The target is LprC, a lipoprotein from Mycobacterium, represented by a sequence that may be a single domain. The binding site spans several strands, a neighboring helix and adjoining loops, and the binder is a 116-residue nanobody. All structures and all effects on binding described here are computed, and none is measured.

Target sequence: MTTDILAKTVGADPLDIQSTFVGAICRWQAANPAGLIDITRFWFEQGSLANERKVAEGLKYQIESRSIAGVQSIVMRPNDPNGSCGVASDAAGVVGWWVNPQAPGIDACAQAIKLMELTLSTNS

Starting nanobody: QVQLVESGGGLVQPGGRLRLSCAASGFTLYIDLIQWYRQSPGTERELVAAIDISDGSTDYGDSVKGRFTISRDNAKTTVYLEMNSLKPEDTATYYCSAFAYYRDYWGRGTQVTVSS

Computed backbone of the complex, before any changes:
């Protein structure tokens, strides 16, 4: 995932994106006209979709099963005021995208799903 | 339940040093990542440093690389930011942030002022 593609996906200027790549976690902070957005990708080669579902259930997040680019996935909503949303997909372990806006007005699920589509399509 | 408390800010002269602390409490499981951000009035928040809590990997913003060091005290769940060779441009409110349980948690910030 390049900075330009990520910026386009979340409606941000690529020059305003800050990124951190630490261990299995990649994070970006992007500036959208509606506010700042924290974006996280994780890839746990030893992880599983079942485990991600179990964690989200324990946190009482709303969970929806979905197929993304032909891959078994879940969409997770914590129902926080700013509308955070995450997606996890059963791909070589588990791959996940989280979009955590710092203000309301962002369709975080649409952004997370699109980021996952792009990720899974480049690996097919 | 999660609380992040920053400390160690203050007034320091150019070329000086400070150590910031971020004390994390209220977790029963784990924290994935702790980051330091800074913000001056009228500017966007800037990433300063990050540490992966499980493997100790670190990353730094370009403006502080080589001058700042992030570290963790595993016994006390405290993260430190050692700031050396401080410049007036480093003047900002410094925020500790934790990514845990797929959510971001923020401290209230601590002020650092670098001035003659």
């Amino acid at each position: 995932m390049t900075t330009d593609i990520l910026a386009k996906t979340v409606g941000a200027d690529p020059l305003d994106i800050q990124s951190t790549f630490v261990g299995a976690i990649c994070r970006w902070q992007a500036a959208n006209p509606a506010g700042l957005i924290d974006i996280t990708r994780f890839w746990f080669e030893q992880g599983s979709l079942a485990n991600e579902r179990k964690v989200a259930e324990g946190l009482k997040y709303q969970i929806e099963s979905r197929s993304i680019a032909g891959v078994q996935s879940i969409v997770m909503r914590p129902n926080d005021p700013n509308g955070s949303c995450g997606v996890a997909s059963d791909a070589a372990g588990v791959v996940g995208w989280w979009v955590n806006p710092q203000a309301p007005g962002i369709d975080a699920c649409a952004q997370a799903i699109k980021l996952m589509e792009l990720t899974l399509s480049t690996n097919s | 339940q999660v609380q992040l408390v920053e400390s160690g800010g203050g007034l320091v002269q150019p070329g000086g040093r400070l150590r910031l602390s971020c004390a994390a409490s209220g977790f029963t499981l784990y924290i994935d990542l702790i980051q330091w951000y800074r913000q001056s009035p009228g500017t966007e928040r800037e990433l300063v440093a990050a540490i992966d809590i499980s493997d100790g990997s670190t990353d730094y913003g370009d403006s502080v690389k080589g001058r700042f060091t992030i570290s963790r005290d595993n016994a006390k769940t405290t993260v430190y930011l050692e700031m050396n060779s401080l410049k007036p441009e480093d003047t900002a409110t410094y925020y500790c942030s934790a990514f845990a349980y797929y959510r971001d948690y923020w401290g209230r910030g601590t002020q650092v002022t670098v001035s003659s």

Numbering runs sequentially along each chain, without an antibody scheme, and every change is made in the binder. At the start, its CDR1 and CDR2 loops rest on target Thr20, Val22 and Ile25, while framework residues hydrogen-bond to Gln18. CDR3 extends from target Arg27 to the helix bearing Glu52, Val55 and Leu59. This design is the initial running best.

The first mutant combines D52L and F99W, and its predicted binding is enhanced. In CDR2, Asp52 contacts only target Val22, whereas leucine also reaches Ile25. In CDR3, tryptophan keeps the contacts of Phe99 with target Arg27 and Thr40 and adds Trp98. Framework Tyr37 and Arg45 also gain polar contacts. Fuller nonpolar coverage plausibly helps, although the two contributions cannot be separated. Both changes are carried forward.

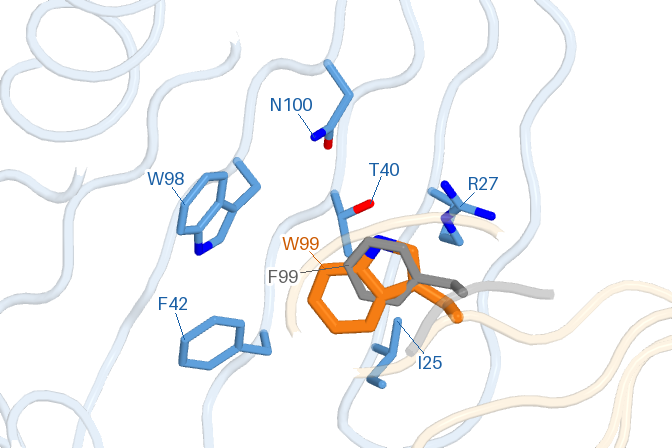
F99W near target Arg27, Thr40 and Trp98, with the old side chain in gray, the new one in orange and target residues in blue. Dashes in these pictures mark polar contacts in a single prediction; the text goes by what most predictions agree on, which may be fewer bonds.

In simulations of the complex, the D59S/Y102Q mutant is predicted to bind far less favorably than the running best, and no reliable pose emerges. Asp59 in CDR2 only grazes the target. Tyr102 in CDR3, however, lies against target Phe42, Val55, Leu59, Tyr61 and Trp98 and hydrogen-bonds to Glu52, so losing its ring is the likelier cause.

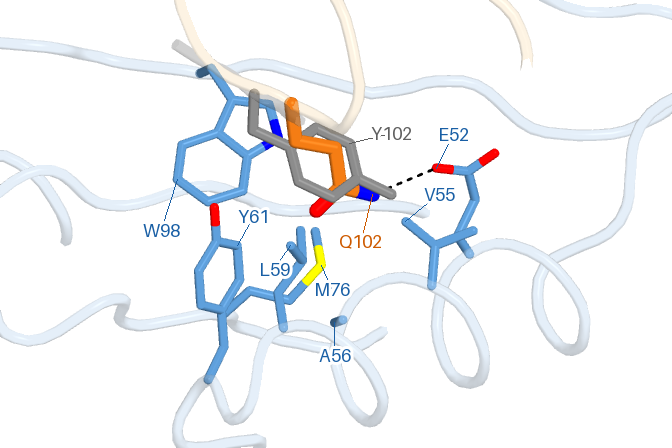
Y102Q with target Glu52, Val55, Tyr61 and Trp98.

Introducing L33V and Y102S gives a large decline in predicted binding. Valine shortens a CDR1 side chain that touches target Val22 and Arg27, and serine is presumably too small to fill the space around Tyr102. The complex is too uncertain for new contacts to be assigned.

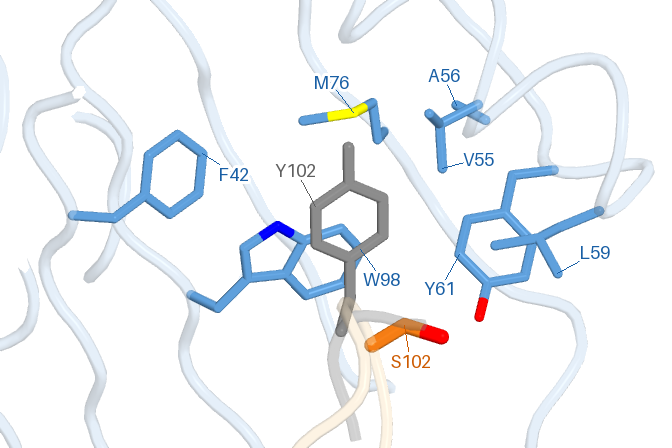
Y102S laid onto the earlier design's pose, with target Phe42, Val55 and Trp98.

Following L33I and Y102D, the binder is expected to bind less tightly. Ile33 preserves the contacts of leucine. Asp102 hydrogen-bonds to target Tyr61 and keeps a backbone bond to Asn100, but gives up Phe42, Val55, Leu59, Trp98 and Glu52. A short, charged group appears to replace the ring only in part.

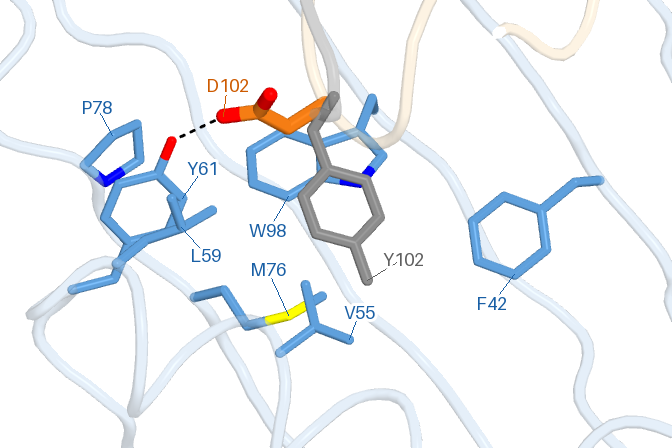
Y102D with target Phe42, Val55, Tyr61 and Trp98.

The computed effect of L29D and S57T is to strengthen the interaction. Leu29 in CDR1 only brushes target Val55, and aspartate makes no lasting contact. In CDR2, threonine turns the marginal contact of Ser57 with target Val22 into firm packing, probably through its extra methyl group. Binder Tyr102 also gains a hydrogen bond to the backbone of target Glu52. Neither change is isolated, and both join the running best.

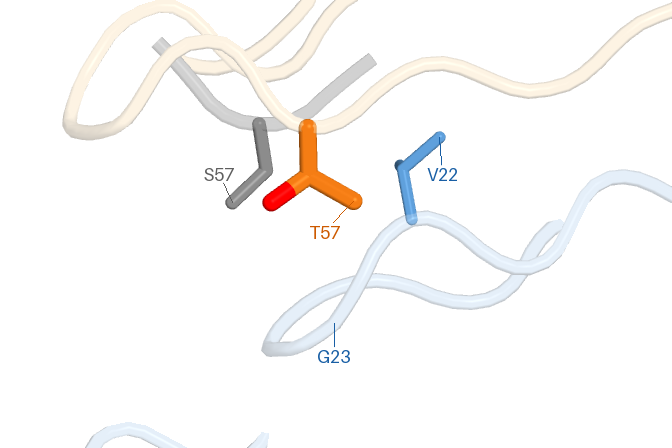
S57T beside target Val22 and Gly23.

Once D32V and Y102R are introduced, the modelled binder holds the target much more loosely. In CDR1, Val32 touches target Ile25 just as aspartate does. Arg102 forms a salt bridge with target Glu52 and still meets Trp98, but leaves the rest of the tyrosine's pocket, which by now includes Ala56 and Met76. The charge pair apparently cannot compensate for that packing.

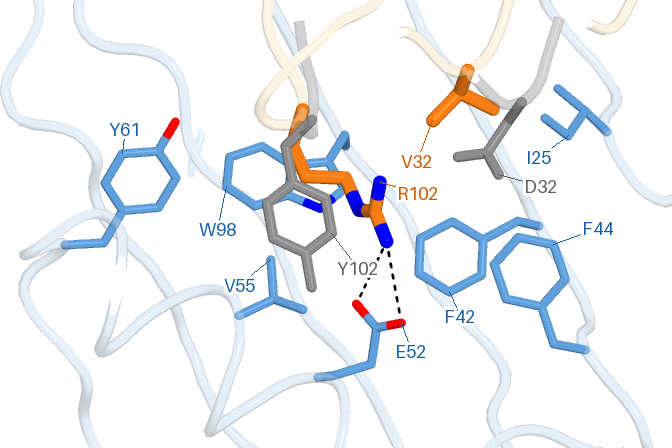
Y102R and D32V with target Ile25, Glu52 and Trp98.

Here D32F and Y102M are examined, and predicted binding is greatly diminished. Phe32 adds target Phe44 to the existing Ile25 contact. Met102 retains much of the nonpolar packing of tyrosine but loses target Phe42, Leu59 and both hydrogen bonds to Glu52. Hydrophobicity alone seems insufficient at position 102, although Phe32 may share responsibility.

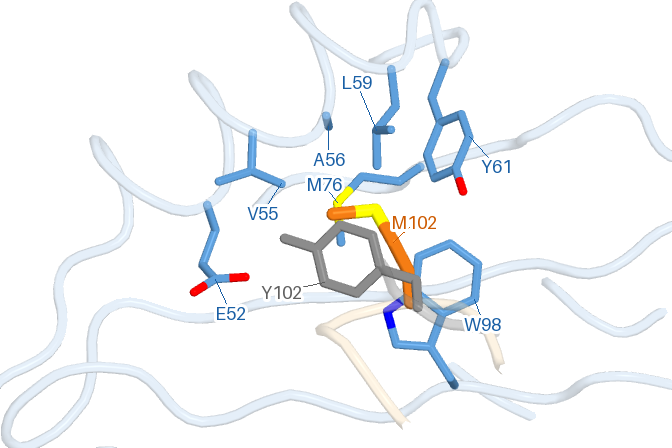
Y102M with target Glu52, Val55, Met76 and Trp98.

In simulations, the D32R/L52H mutant is predicted to bind far less favorably than the running best. Arg32 leaves target Ile25 for Phe44 and a salt bridge with Glu52, while His52 trades Val22 and Ile25 for Ala24. The binder shifts, losing hydrogen bonds to target Gln18, Thr20 and Phe21. These bulkier polar side chains may fit poorly over the nonpolar Val22/Ile25 patch.

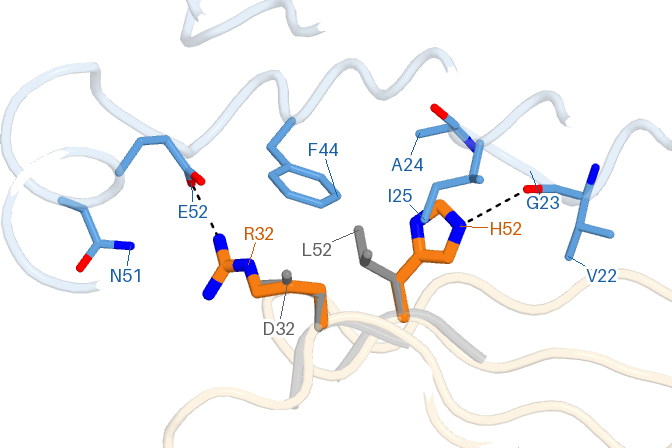
L52H and D32R with target Val22, Ala24, Ile25 and Glu52, the old binder laid onto the new pose.

Introducing D32A and L52I produces a steep decline in predicted binding, with no dependable pose. Both original residues contact target Ile25, and Leu52 also covers Val22. Alanine shortens one side chain and isoleucine moves the branch point of the other, but the contacts do not explain so large an effect.

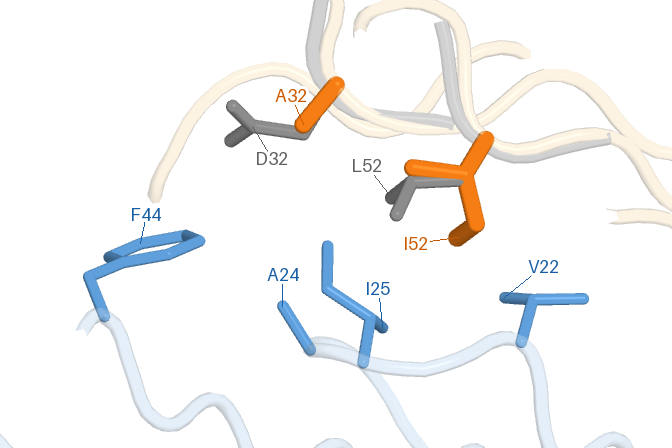
L52I and D32A laid onto the earlier design's pose, with target Val22 and Ile25.

Following L33F and Y102M, the binder is expected to bind much less tightly, and its placement is uncertain. Phenylalanine may crowd the space that Leu33 occupies against target Val22, Ile25 and Arg27. Methionine again removes the ring and hydroxyl at position 102, which could itself account for much of the loss.

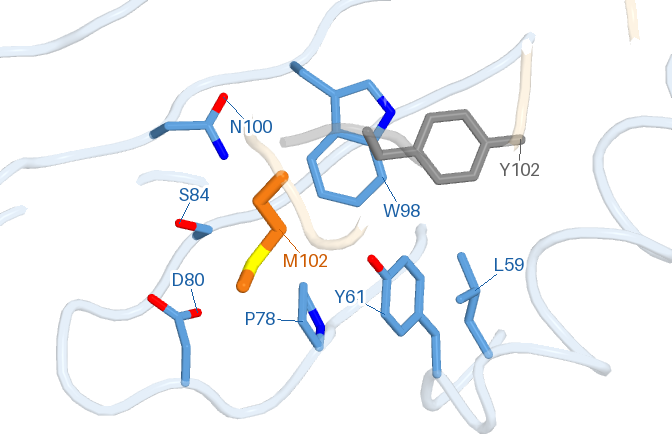
Y102M with target Leu59, Tyr61, Trp98 and Asn100.

The computed effect of Y101W and Y102I is to weaken the interaction severely. Tyr101 in CDR3 rests on target Leu59, and tryptophan enlarges that ring. Isoleucine cannot reproduce the reach of Tyr102 or its side-chain hydrogen bonding, a plausible cause, though no pose is reliable enough to confirm it.

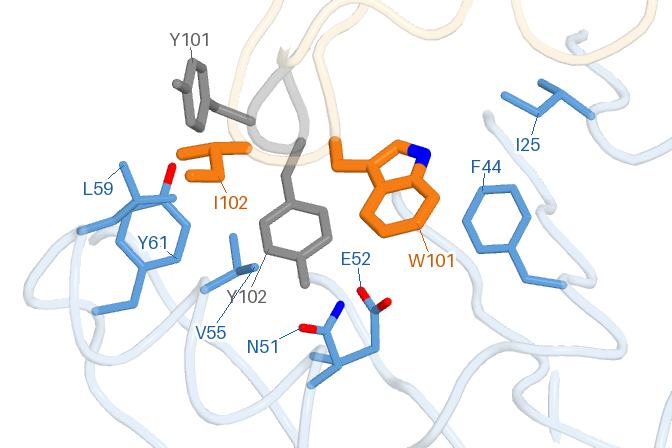
Y102I and Y101W laid onto the earlier design's pose, with target Glu52, Val55 and Leu59.

Once L52N and D59Y are introduced, the modelled binder holds the target more loosely. Asn52 gains a hydrogen bond to the backbone of target Val22 but no longer touches Ile25. Tyr59 stays on target Thr20 yet lacks the bond from Asp59 to the Phe21 backbone. Framework backbone bonds to target Gln18 also disappear, suggesting poorer seating along this strand.

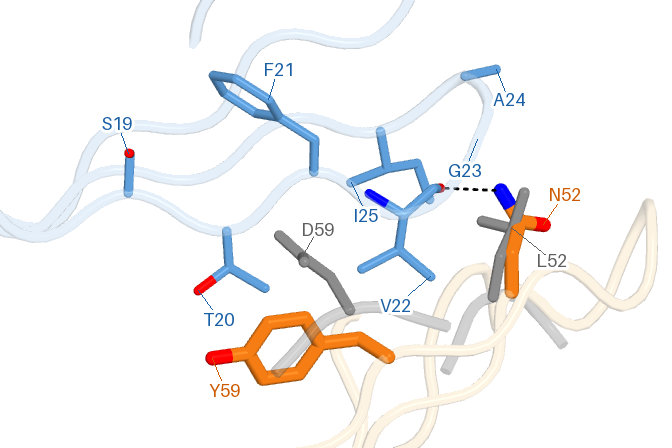
L52N and D59Y with target Thr20, Phe21, Val22 and Ile25.

Here A50N and D59L are examined, and predicted binding is sharply diminished. Both CDR2 positions move their contacts from target Thr20 to Val22. Leucine has no side-chain acceptor for the Phe21 backbone, and the bonds to target Gln18 are again lost. Small Ala50 and hydrogen-bonding Asp59 may together let the binder sit close to the strand.

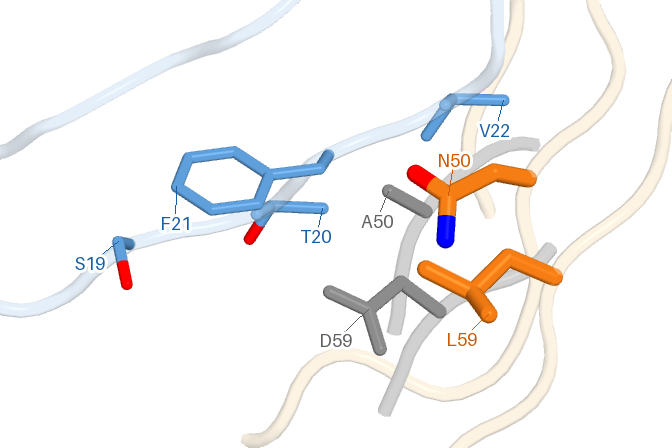
D59L and A50N with target Thr20, Phe21 and Val22.

In simulations, the Y30R/L33V mutant is predicted to bind more favorably than the running best. Tyr30 in CDR1 has no stable contact, whereas arginine forms a salt bridge with target Glu52. Val33 keeps target Val22 and Ile25 but releases Arg27, and binder Trp99 gains Ile25, Arg27 and Phe42, perhaps using the freed space. Binder Gln35 loses its bond to target Thr20, which therefore seems dispensable. Both changes are carried forward, and the result suggests that Y102S drove the earlier L33V/Y102S decline.

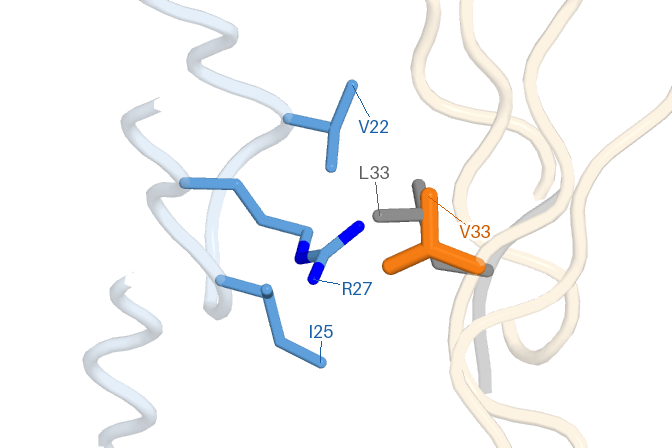
L33V with target Val22, Ile25 and Arg27.

Introducing Y101F and Y102S gives a large decline in predicted binding and no trustworthy pose. Phenylalanine preserves the ring that meets target Leu59, while serine removes the binder's most extensively packed side chain. Y102S is again the more probable cause.

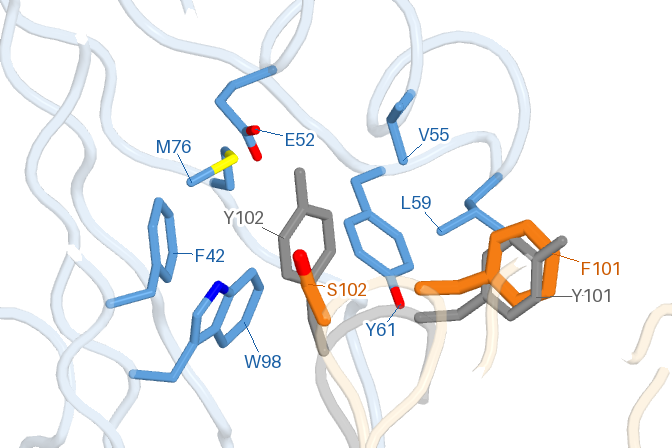
Y102S and Y101F with target Phe42, Glu52, Leu59 and Trp98.

Following T58N and Y101I, the binder is expected to bind much less tightly, and its pose is unresolved. Thr58 in CDR2 only skims target Phe21 and Val22, and Tyr101 packs against Leu59 alone. These sparse contacts do not explain the size of the loss, and either residue might instead support the shape of its loop.

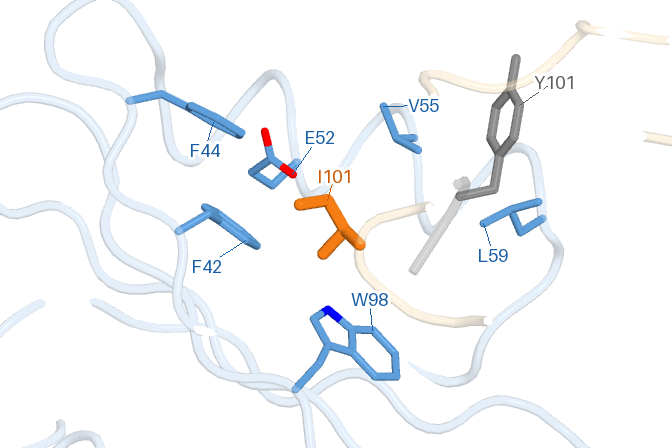
Y101I laid onto the earlier design's pose, with target Glu52, Val55 and Leu59.

The best design overall carries L29D, Y30R, L33V, D52L, S57T and F99W. Its modelled interface is confident, and its predicted binding is far better than that of the starting nanobody.

Final nanobody: QVQLVESGGGLVQPGGRLRLSCAASGFTDRIDVIQWYRQSPGTERELVAAILISDGTTDYGDSVKGRFTISRDNAKTTVYLEMNSLKPEDTATYYCSAWAYYRDYWGRGTQVTVSS

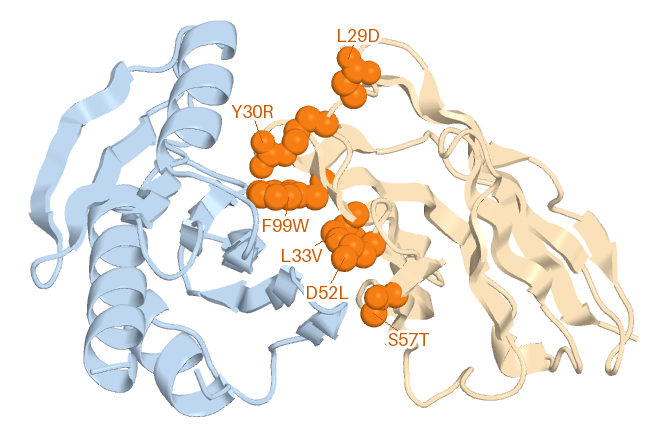
The whole final complex, with the target in pale blue, the binder in pale orange and side chains that differ from the start as orange spheres.

The predictions favor, above all, tyrosine at binder position 102, where it fills the pocket lined by target Phe42, Val55, Ala56, Leu59, Tyr61, Met76 and Trp98 and hydrogen-bonds to Glu52. Every mutant replacing it fares worse, whether the substitute is polar, charged or aliphatic, although each carries a second change. Beside it, the models favor a large aromatic Trp99 across target Ile25, Arg27 and Phe42, and Tyr101 against Leu59.

The target's Val22/Ile25 patch is best matched by modest, largely nonpolar side chains at binder Val33, Leu52 and Thr57. Around this core, the favored design pairs binder Arg30 with target Glu52 and binder Asp104 with target Arg27. It also holds the target strand through Asp59 at Phe21 and the framework backbone at Gln18.

The predictions argue against exchanging core packing for a salt bridge, returning a polar residue to position 52, or enlarging positions 50 and 59 at the cost of strand hydrogen bonds. They also favor leaving Asp32, Thr58 and Tyr101 in place, though the evidence for these comes only from paired changes.